Interviewer: The target is the antirestriction protein ArdA from Eubacteriales: MDAESNDYRITEMELPFAEEVDEDTTVDRLNDFYYTYESLPADLKEDYGELMCHFTSLEELHQHRHDIIHYSWCKNMADVAKHLLDNDPAFAELDERLARYFDFEAYGQYLDDNGKFIETEHGIYELP

The starting design is a 64-residue minibinder: MRVEFRVNRRSRARIRIVVRNRDRLPEIVAEFRRFMLNFARGEARRRGRDARDFLRVEIRVSRR

Folding the sequences together gives this model.
């Protein structure tokens, strides 16, 4: 028979998802949190602490896990802007003289102003 | 009664509980140990090397 929360209290916890846990959390609930956390893509787990600043719960992060885009090679929003435009057919149609002088920093700022981007030591994430 | 669960001495993974129902202490310890083992196995898979040293759950019981 499983232990009940009335039989014990959690007094301290050092785990990635400790913020989801309170004194009355059961072991069954801990297992649920663990499986949810473990099922996250590896890069999201690596930046878990910073990502969770933008979600209300581990469950919400998990729900959106496939909607997060990780630009692991990008150091700043200009890098993100260049990446996106390099893959944009409309940008490829620009006259080479115009494209050569395109201001990726300005476009990156536009993206940042109109979207949710966070910078971590592992690149830039775009959140839904 | 206080119980501490650790993956190993260097691990950041740690849980401390206070057991109110001492008659259920063995069951409670077993359930938390099982949880910590699952966590340790997940960590070992992610890290690969030296991870087998992290598959041990250290349990300390005290009356304080």
């Amino acid at each position: 028979m499983d232990a009940e929360s009335n039989d014990y209290r959690i007094t301290e916890m050092e785990l990635p998802f400790a913020e989801e846990v309170d004194e009355d959390t059961t072991v069954d609930r801990l297992n649920d949190f663990y499986y949810t956390y473990e099922s996250l893509p590896a890069d999201l787990k690596e930046d878990y602490g910073e990502l969770m600043c933008h979600f209300t719960s581990l469950e919400e992060l998990h729900q959106h896990r496939h909607d997060i885009i990780h630009y692991s090679w990008c150091k700043n929003m200009a890098d993100v802007a260049k990446h996106l435009l390099d893959n944009d057919p409309a940008f490829a149609e620009l006259d080479e003289r115009l494209a050569r002088y395109f201001d990726f920093e300005a476009y990156g700022q536009y993206l940042d102003d109109n979207g949710k981007f966070i910078e971590t030591e592992h690149g830039i994430y775009e959140l839904p | 009664m206080r119980v501490e669960f650790r993956v190993n001495r260097r691990s950041r993974a740690r849980i401390r509980i206070v057991v109110r129902n001492r008659d259920r202490l063995p069951e409670i310890v077993a359930e938390f140990r099982r949880f910590m083992l699952n966590f340790a196995r997940g960590e070992a898979r992610r890290r690969g090397r030296d991870a087998r040293d992290f598959l041990r759950v250290e349990i300390r019981v005290s009356r304080r």

Where do they meet?

Designer: All the structures and binding outcomes here are computed rather than measured. The binder's second strand and the following loop pair, backbone to backbone, with the target from Asp7 to Glu14. The binder's first helix lies against target Tyr8, Ile10 and Leu15 and a helical surface bearing Val27, Leu30, Asn31 and Tyr34. Each variant is compared with the reference, the best design so far.

Interviewer: What happens with Ile17Lys, Arg24Met and Ile28Ala?

Designer: The modelled interface deteriorates sharply. In the reference, binder Ile17 rests on target Arg9 and Ile10, Arg24 forms a salt bridge with target Asp7, and Ile28 touches target Asp7 and Tyr8. The variant has no reliable placement, and this result alone cannot apportion the blame.

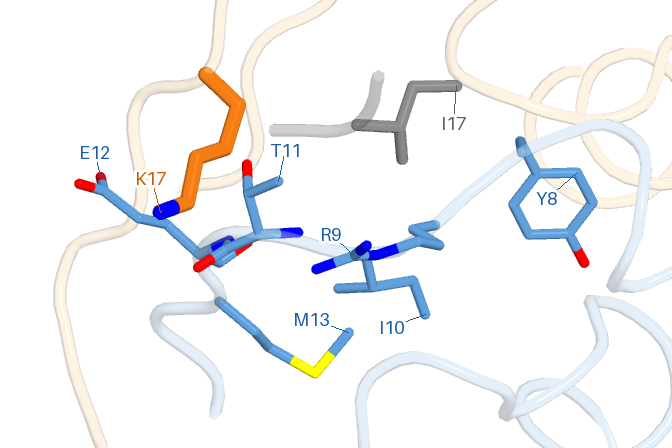
Ile17Lys laid onto the reference pose beside target Tyr8 to Met13, with the old side chain gray, the new one orange and target residues blue. The close-ups each come from a single predicted structure, whose polar contacts are dashed; the description keeps to bonds found in a majority of the models.

Interviewer: And Val18Glu?

Designer: Predicted binding is about the same, so the reference stays. This strand position keeps its backbone hydrogen bond to target Arg9 and trades packing on target Thr11 for packing and a salt bridge with that arginine. Binder Ile17 and Phe32 lose some packing, which may offset the new charge pair.

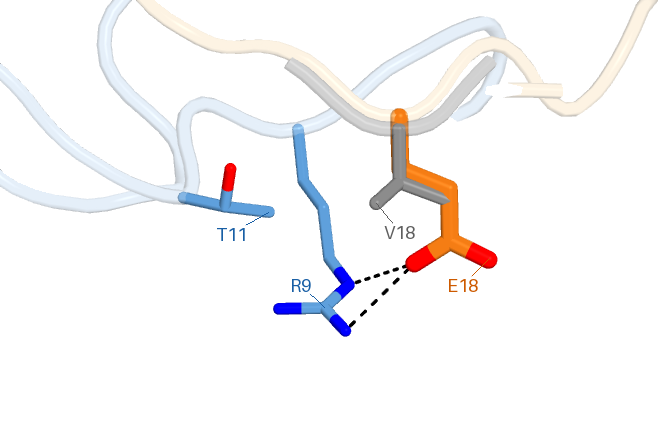
Val18Glu beside target Arg9 and Thr11.

Interviewer: How about Arg24Ile, Phe32His and Asn38Ala?

Designer: That is a far poorer predicted binder, with no dependable pose. These helix positions originally supply the salt bridge to target Asp7, a ring among target Tyr8, Ile10, Val27 and Leu30, and a hydrogen bond to target Tyr34. Histidine may suit that greasy patch badly, but its effect is not isolated.

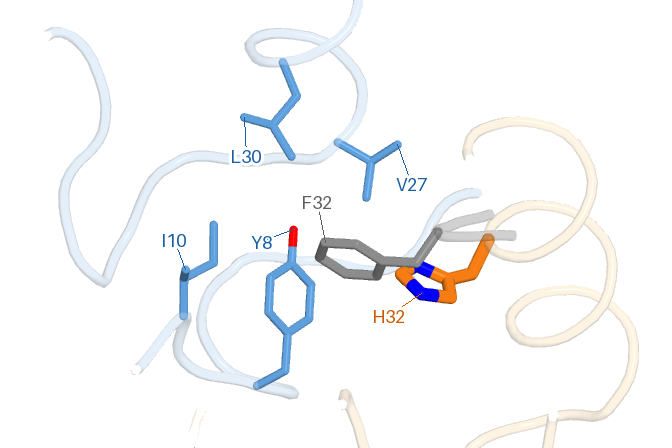
Phe32His laid onto the reference pose among target Tyr8, Ile10, Val27 and Leu30.

Interviewer: What do Ala13Ile, Asn21His and Arg24Lys do?

Designer: The modelled interface holds roughly level, and they are not kept. In a binder loop, Ile13 packs against target Leu15, which alanine only grazes. Meanwhile target Asp7 loses its hydrogen bonds with binder position 21 and its salt bridge with position 24. The gains and losses may cancel.

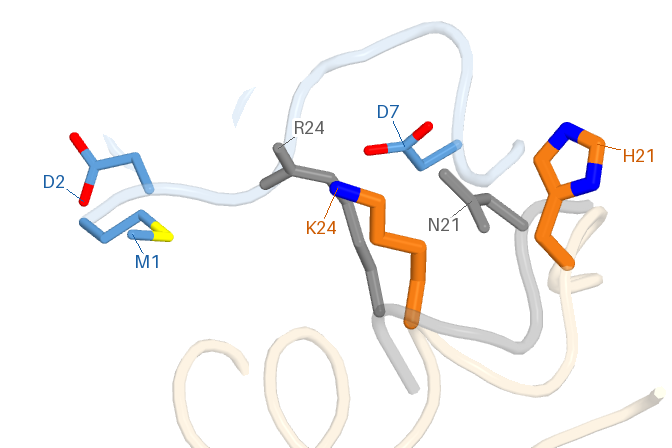
Arg24Lys and Asn21His near target Met1, Asp2 and Asp7.

Interviewer: And Val19Ala?

Designer: There is little change in predicted binding, and valine stays. Either residue merely brushes target Asp7 and Tyr8, so shortening this strand side chain probably sacrifices little.

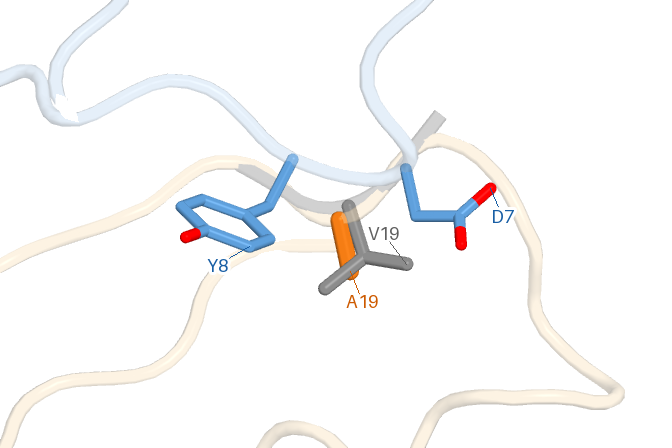
Val19Ala beside target Asp7 and Tyr8.

Interviewer: What about Ile15His?

Designer: The modelled interface deteriorates. On the binder strand, isoleucine packs against target Met13 and Leu15. Histidine keeps the methionine but leaves the leucine, hydrogen bonding to the backbone of target Glu14, which loses its salt bridge with binder Arg14. The new polar contacts apparently do not repay those losses.

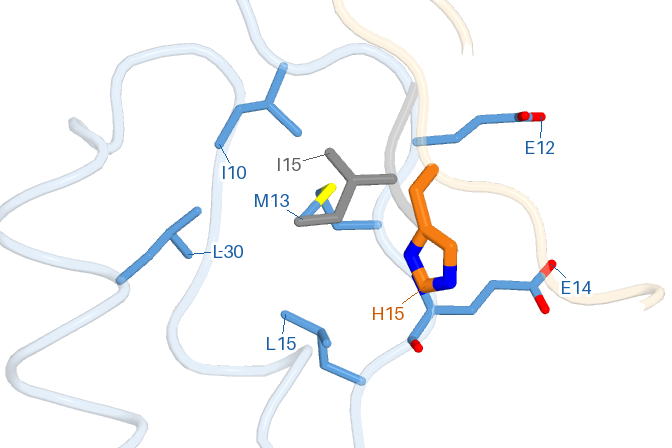
Ile15His with target Met13, Glu14, Leu15 and their neighbors.

Interviewer: How do Arg16Glu, Val19Arg and Phe39Leu fare?

Designer: They give a much poorer predicted binder that cannot be placed with confidence. Binder Arg16 normally pairs with target Glu12, so glutamate could be repelled. Arginine also adds bulk at the lightly contacting position 19, and the helix loses a ring that lies on target Leu15, Pro16 and Tyr34. Any of these could contribute.

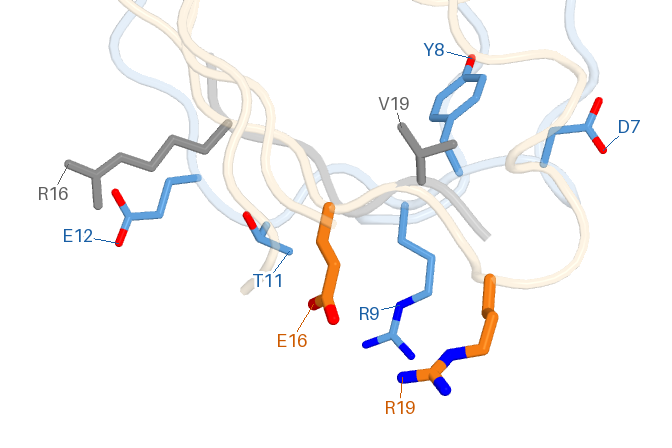
Arg16Glu and Val19Arg laid onto the reference pose near target Asp7, Tyr8, Arg9, Thr11 and Glu12.

Interviewer: And Ile17Lys alone?

Designer: The modelled interface deteriorates severely, leaving no trustworthy pose. Lysine brings a positive charge to where isoleucine packs against target Arg9 and Ile10, and burying it there is probably costly. This mutation could account for the earlier triple variant's result, though that does not clear its companions.

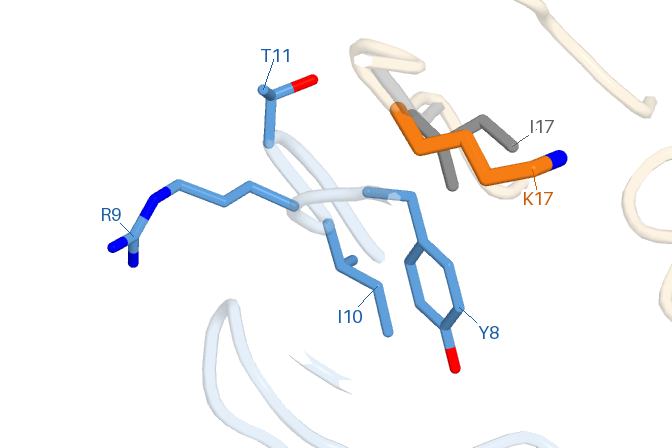
Ile17Lys beside target Tyr8, Arg9, Ile10 and Thr11.

Interviewer: What does Arg14Tyr do?

Designer: The modelled interface improves, and this variant becomes the reference. Arginine on the binder strand forms salt bridges with target Glu12 and Glu14. Tyrosine gives those up but keeps the backbone pairing, hydrogen bonds to Glu12 and lies across target Glu12, Met13 and Glu14. A broad ring with a polar tip seems to fit better than a flexible charge, even beside acidic residues.

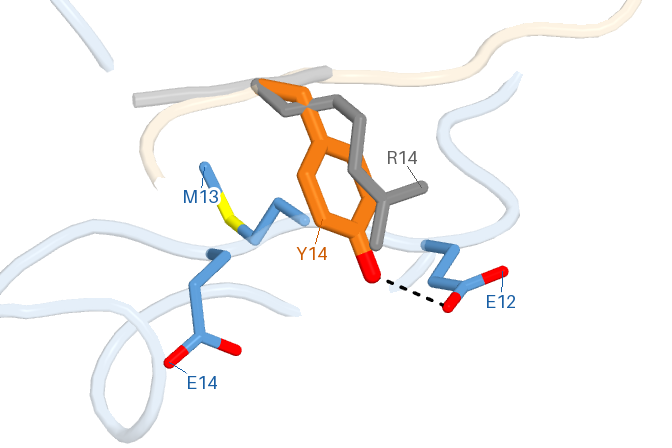
Arg14Tyr against target Glu12, Met13 and Glu14.

Interviewer: What about Arg2Ala, Glu31Arg and Phe35Trp?

Designer: The result is a far poorer predicted binder whose position is uncertain. Binder Arg2, on the first strand, has no steady target contact. On the helix, Glu31 touches target Val27, and Phe35 nestles among target Leu15, Phe17, Leu30 and Asn31. Tryptophan may be too large there, although the other mutations could matter too.

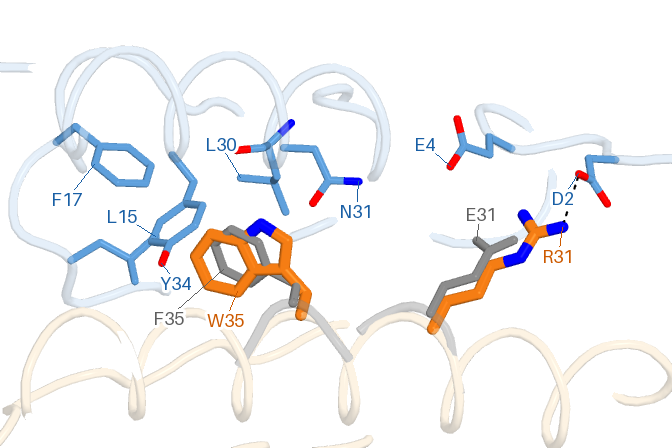
Phe35Trp and Glu31Arg near target Glu4, Leu15, Phe17, Leu30, Asn31 and Tyr34.

Interviewer: And Arg16His, Phe35Met and Arg46Gly?

Designer: The modelled interface deteriorates greatly. Binder His16 hydrogen bonds to target Glu12 in place of the salt bridge. Met35 keeps target Leu30 and Asn31 but loses Leu15 and Phe17. Gly46 drops a salt bridge that the current reference makes with target Glu38, and may loosen the binder helix. Their separate costs are unknown.

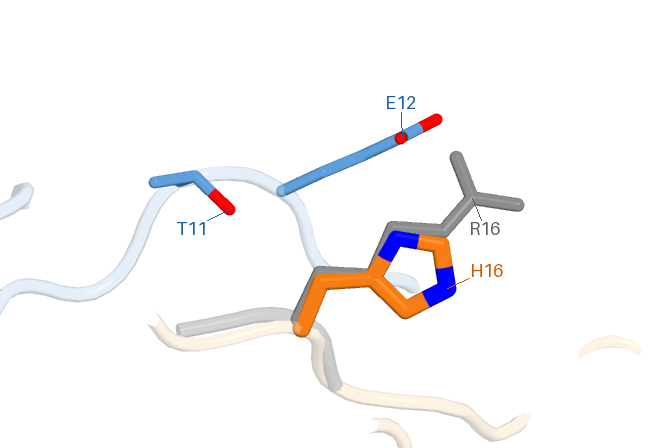
Arg16His beside target Thr11 and Glu12.

Interviewer: How does Asp53Glu fare?

Designer: Predicted binding is essentially unchanged, and the reference stands. Neither acid makes steady contact with the target from this binder loop.

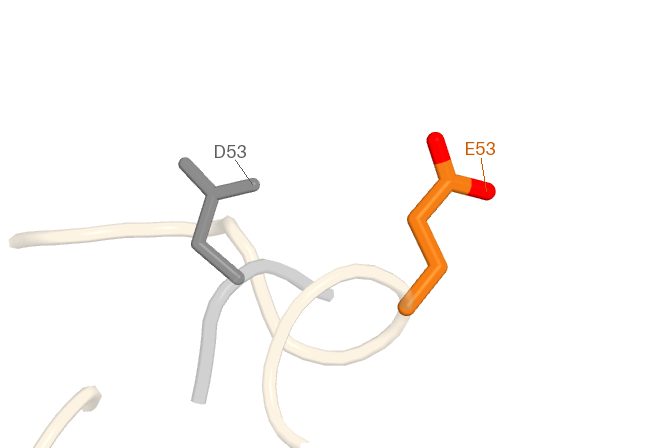
Asp53Glu with the old binder laid onto the new pose and no target residue close enough to draw.

Interviewer: And Arg16Asn?

Designer: It makes a poorer predicted binder. Asparagine preserves the strand's backbone bonds to target Thr11 and Glu12 and hydrogen bonds to the glutamate, but the salt bridge is gone. Binder Phe32 also loses contact with target Ile10. A neutral hydrogen bond appears to be an incomplete substitute for the charge pair.

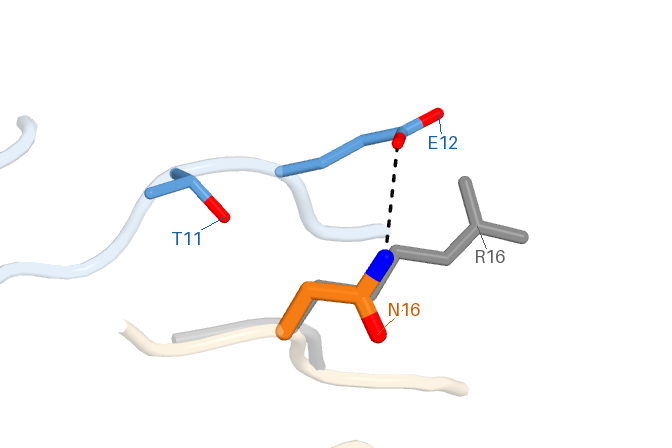
Arg16Asn beside target Thr11 and Glu12.

Interviewer: What happens with Phe35His?

Designer: The modelled interface deteriorates drastically, and no convincing pose emerges. Histidine is still a ring, but smaller and more polar, so it probably cannot replace phenylalanine against target Leu15, Phe17 and Leu30.

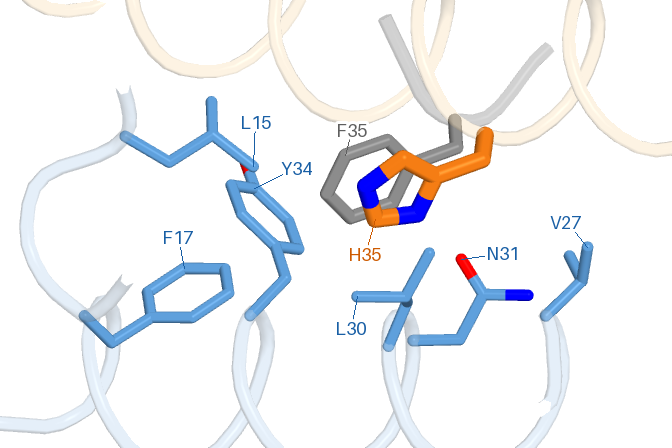
Phe35His among target Leu15, Phe17, Val27, Leu30, Asn31 and Tyr34.

Interviewer: And Phe32Glu?

Designer: This is a much poorer predicted binder, again without a reliable pose. From the binder helix, phenylalanine covers target Tyr8, Ile10, Val27 and Leu30. Glutamate would have to shed water to enter that patch, with no positive partner among those residues, which likely explains the loss.

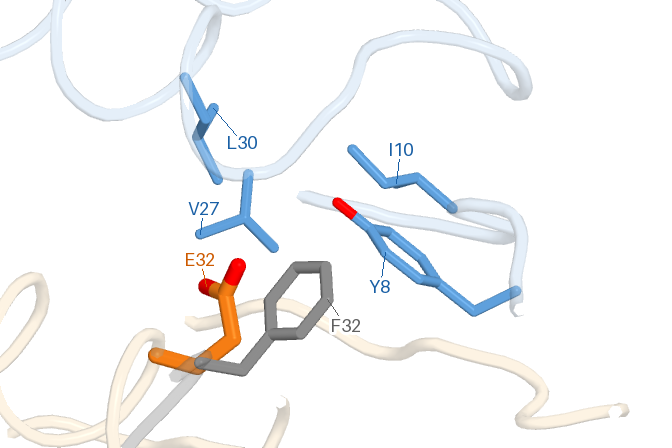
Phe32Glu among target Tyr8, Ile10, Val27 and Leu30.

Interviewer: What about Arg16Ser?

Designer: With serine, the modelled interface deteriorates. The backbone pairing survives and a hydrogen bond to target Thr11 appears, but the salt bridge to target Glu12 is lost. As with asparagine, this suggests that arginine's charge and reach matter here.

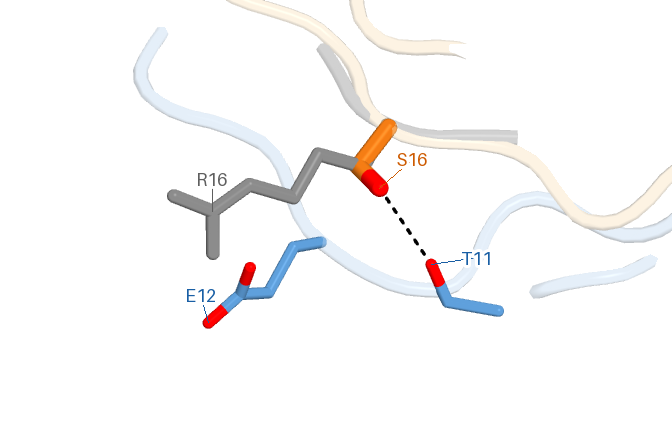
Arg16Ser beside target Thr11 and Glu12.

Interviewer: How do Arg12Gly, Ala13Tyr and Ile15Leu fare?

Designer: They give a better predicted binder, and all three join Tyr14 in the new reference. Binder loop position 12 only skims target Glu14, before and after. Tyr13 rests on target Leu15 and Pro16, whereas alanine hardly reaches the surface. At binder position 15, leucine keeps target Met13 and exchanges target Leu15 for Ile10. Elsewhere, binder Met36 gains contact with target Leu15, and binder Arg45 pairs with target Glu38. Fuller nonpolar packing is a plausible cause, but no single mutation can take the credit.

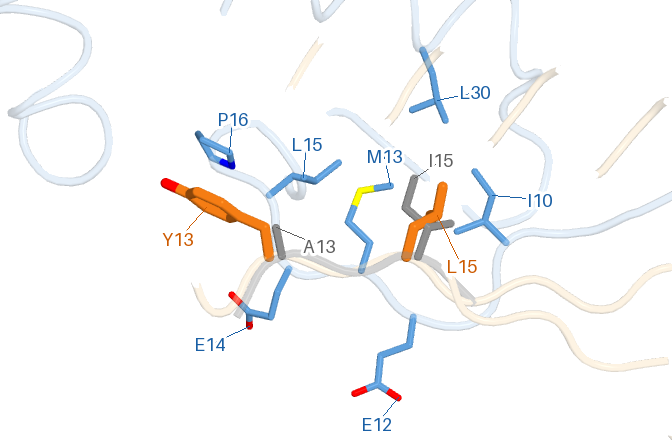
Ile15Leu and Ala13Tyr with target Ile10, Met13, Leu15, Pro16 and their neighbors.

Interviewer: And Tyr13Arg, Leu15Tyr and Val19Leu?

Designer: The modelled interface deteriorates steeply, with no credible placement. Arginine removes the ring lying on target Leu15 and Pro16, tyrosine may crowd target Ile10 and Met13, and leucine enlarges a side chain that scarcely meets the target. These effects cannot be separated.

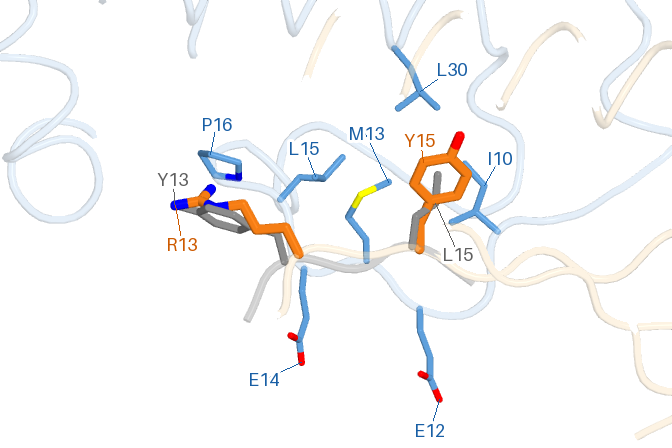
Leu15Tyr and Tyr13Arg with target Ile10, Met13, Leu15, Pro16 and their neighbors.

Interviewer: What does Phe35Ile do?

Designer: It yields a far poorer predicted binder. Isoleucine keeps target Leu30 and Asn31 and gains Val27, but loses target Leu15, Phe17 and Tyr34. Binder Arg45 also loses its salt bridge. Being hydrophobic is apparently insufficient here without the phenyl ring's reach and flat shape.

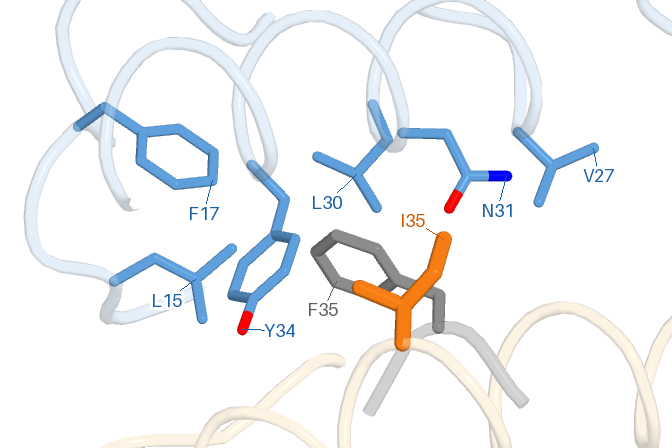
Phe35Ile among target Leu15, Phe17, Val27, Leu30, Asn31 and Tyr34.

Interviewer: Which design is best overall?

Designer: The one carrying Arg12Gly, Ala13Tyr, Arg14Tyr and Ile15Leu. It is a far better predicted binder than the start, with a confidently modelled interface. Its sequence is: MRVEFRVNRRSGYYLRIVVRNRDRLPEIVAEFRRFMLNFARGEARRRGRDARDFLRVEIRVSRR

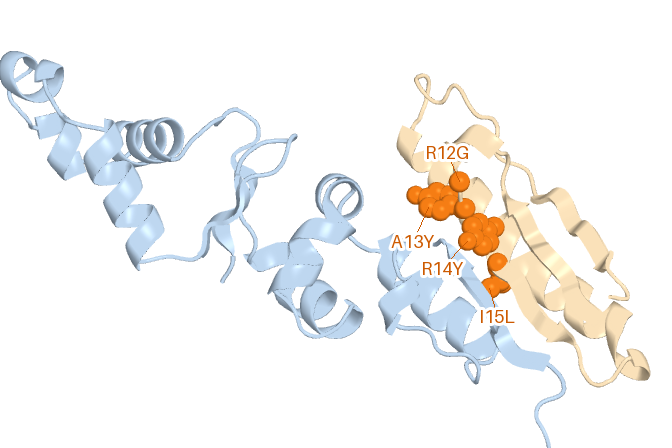
The final complex, with the target pale blue, the binder pale orange, and Arg12Gly, Ala13Tyr, Arg14Tyr and Ile15Leu as orange spheres.

Interviewer: So what does this target want from a binder?

Designer: The predictions favor a strand paired with the target's own, beside a helix that covers its hydrophobic surface. On the binder strand, they favor tyrosine at 14 over target Glu12 and Glu14, an aliphatic residue at 15, arginine at 16 for target Glu12, and isoleucine at 17 against target Ile10. Tyr13 and Leu15 in the binder are favored as a group with Gly12. On the helix, the preference is phenylalanine at both 32 and 35, flanking target Leu30.

They disfavor lysine at 17, glutamate at 32, histidine at 15, short neutral residues at 16, and smaller or more polar replacements at 35. Binder positions 18, 19 and 53 tolerate the single mutations tried, without a predicted gain.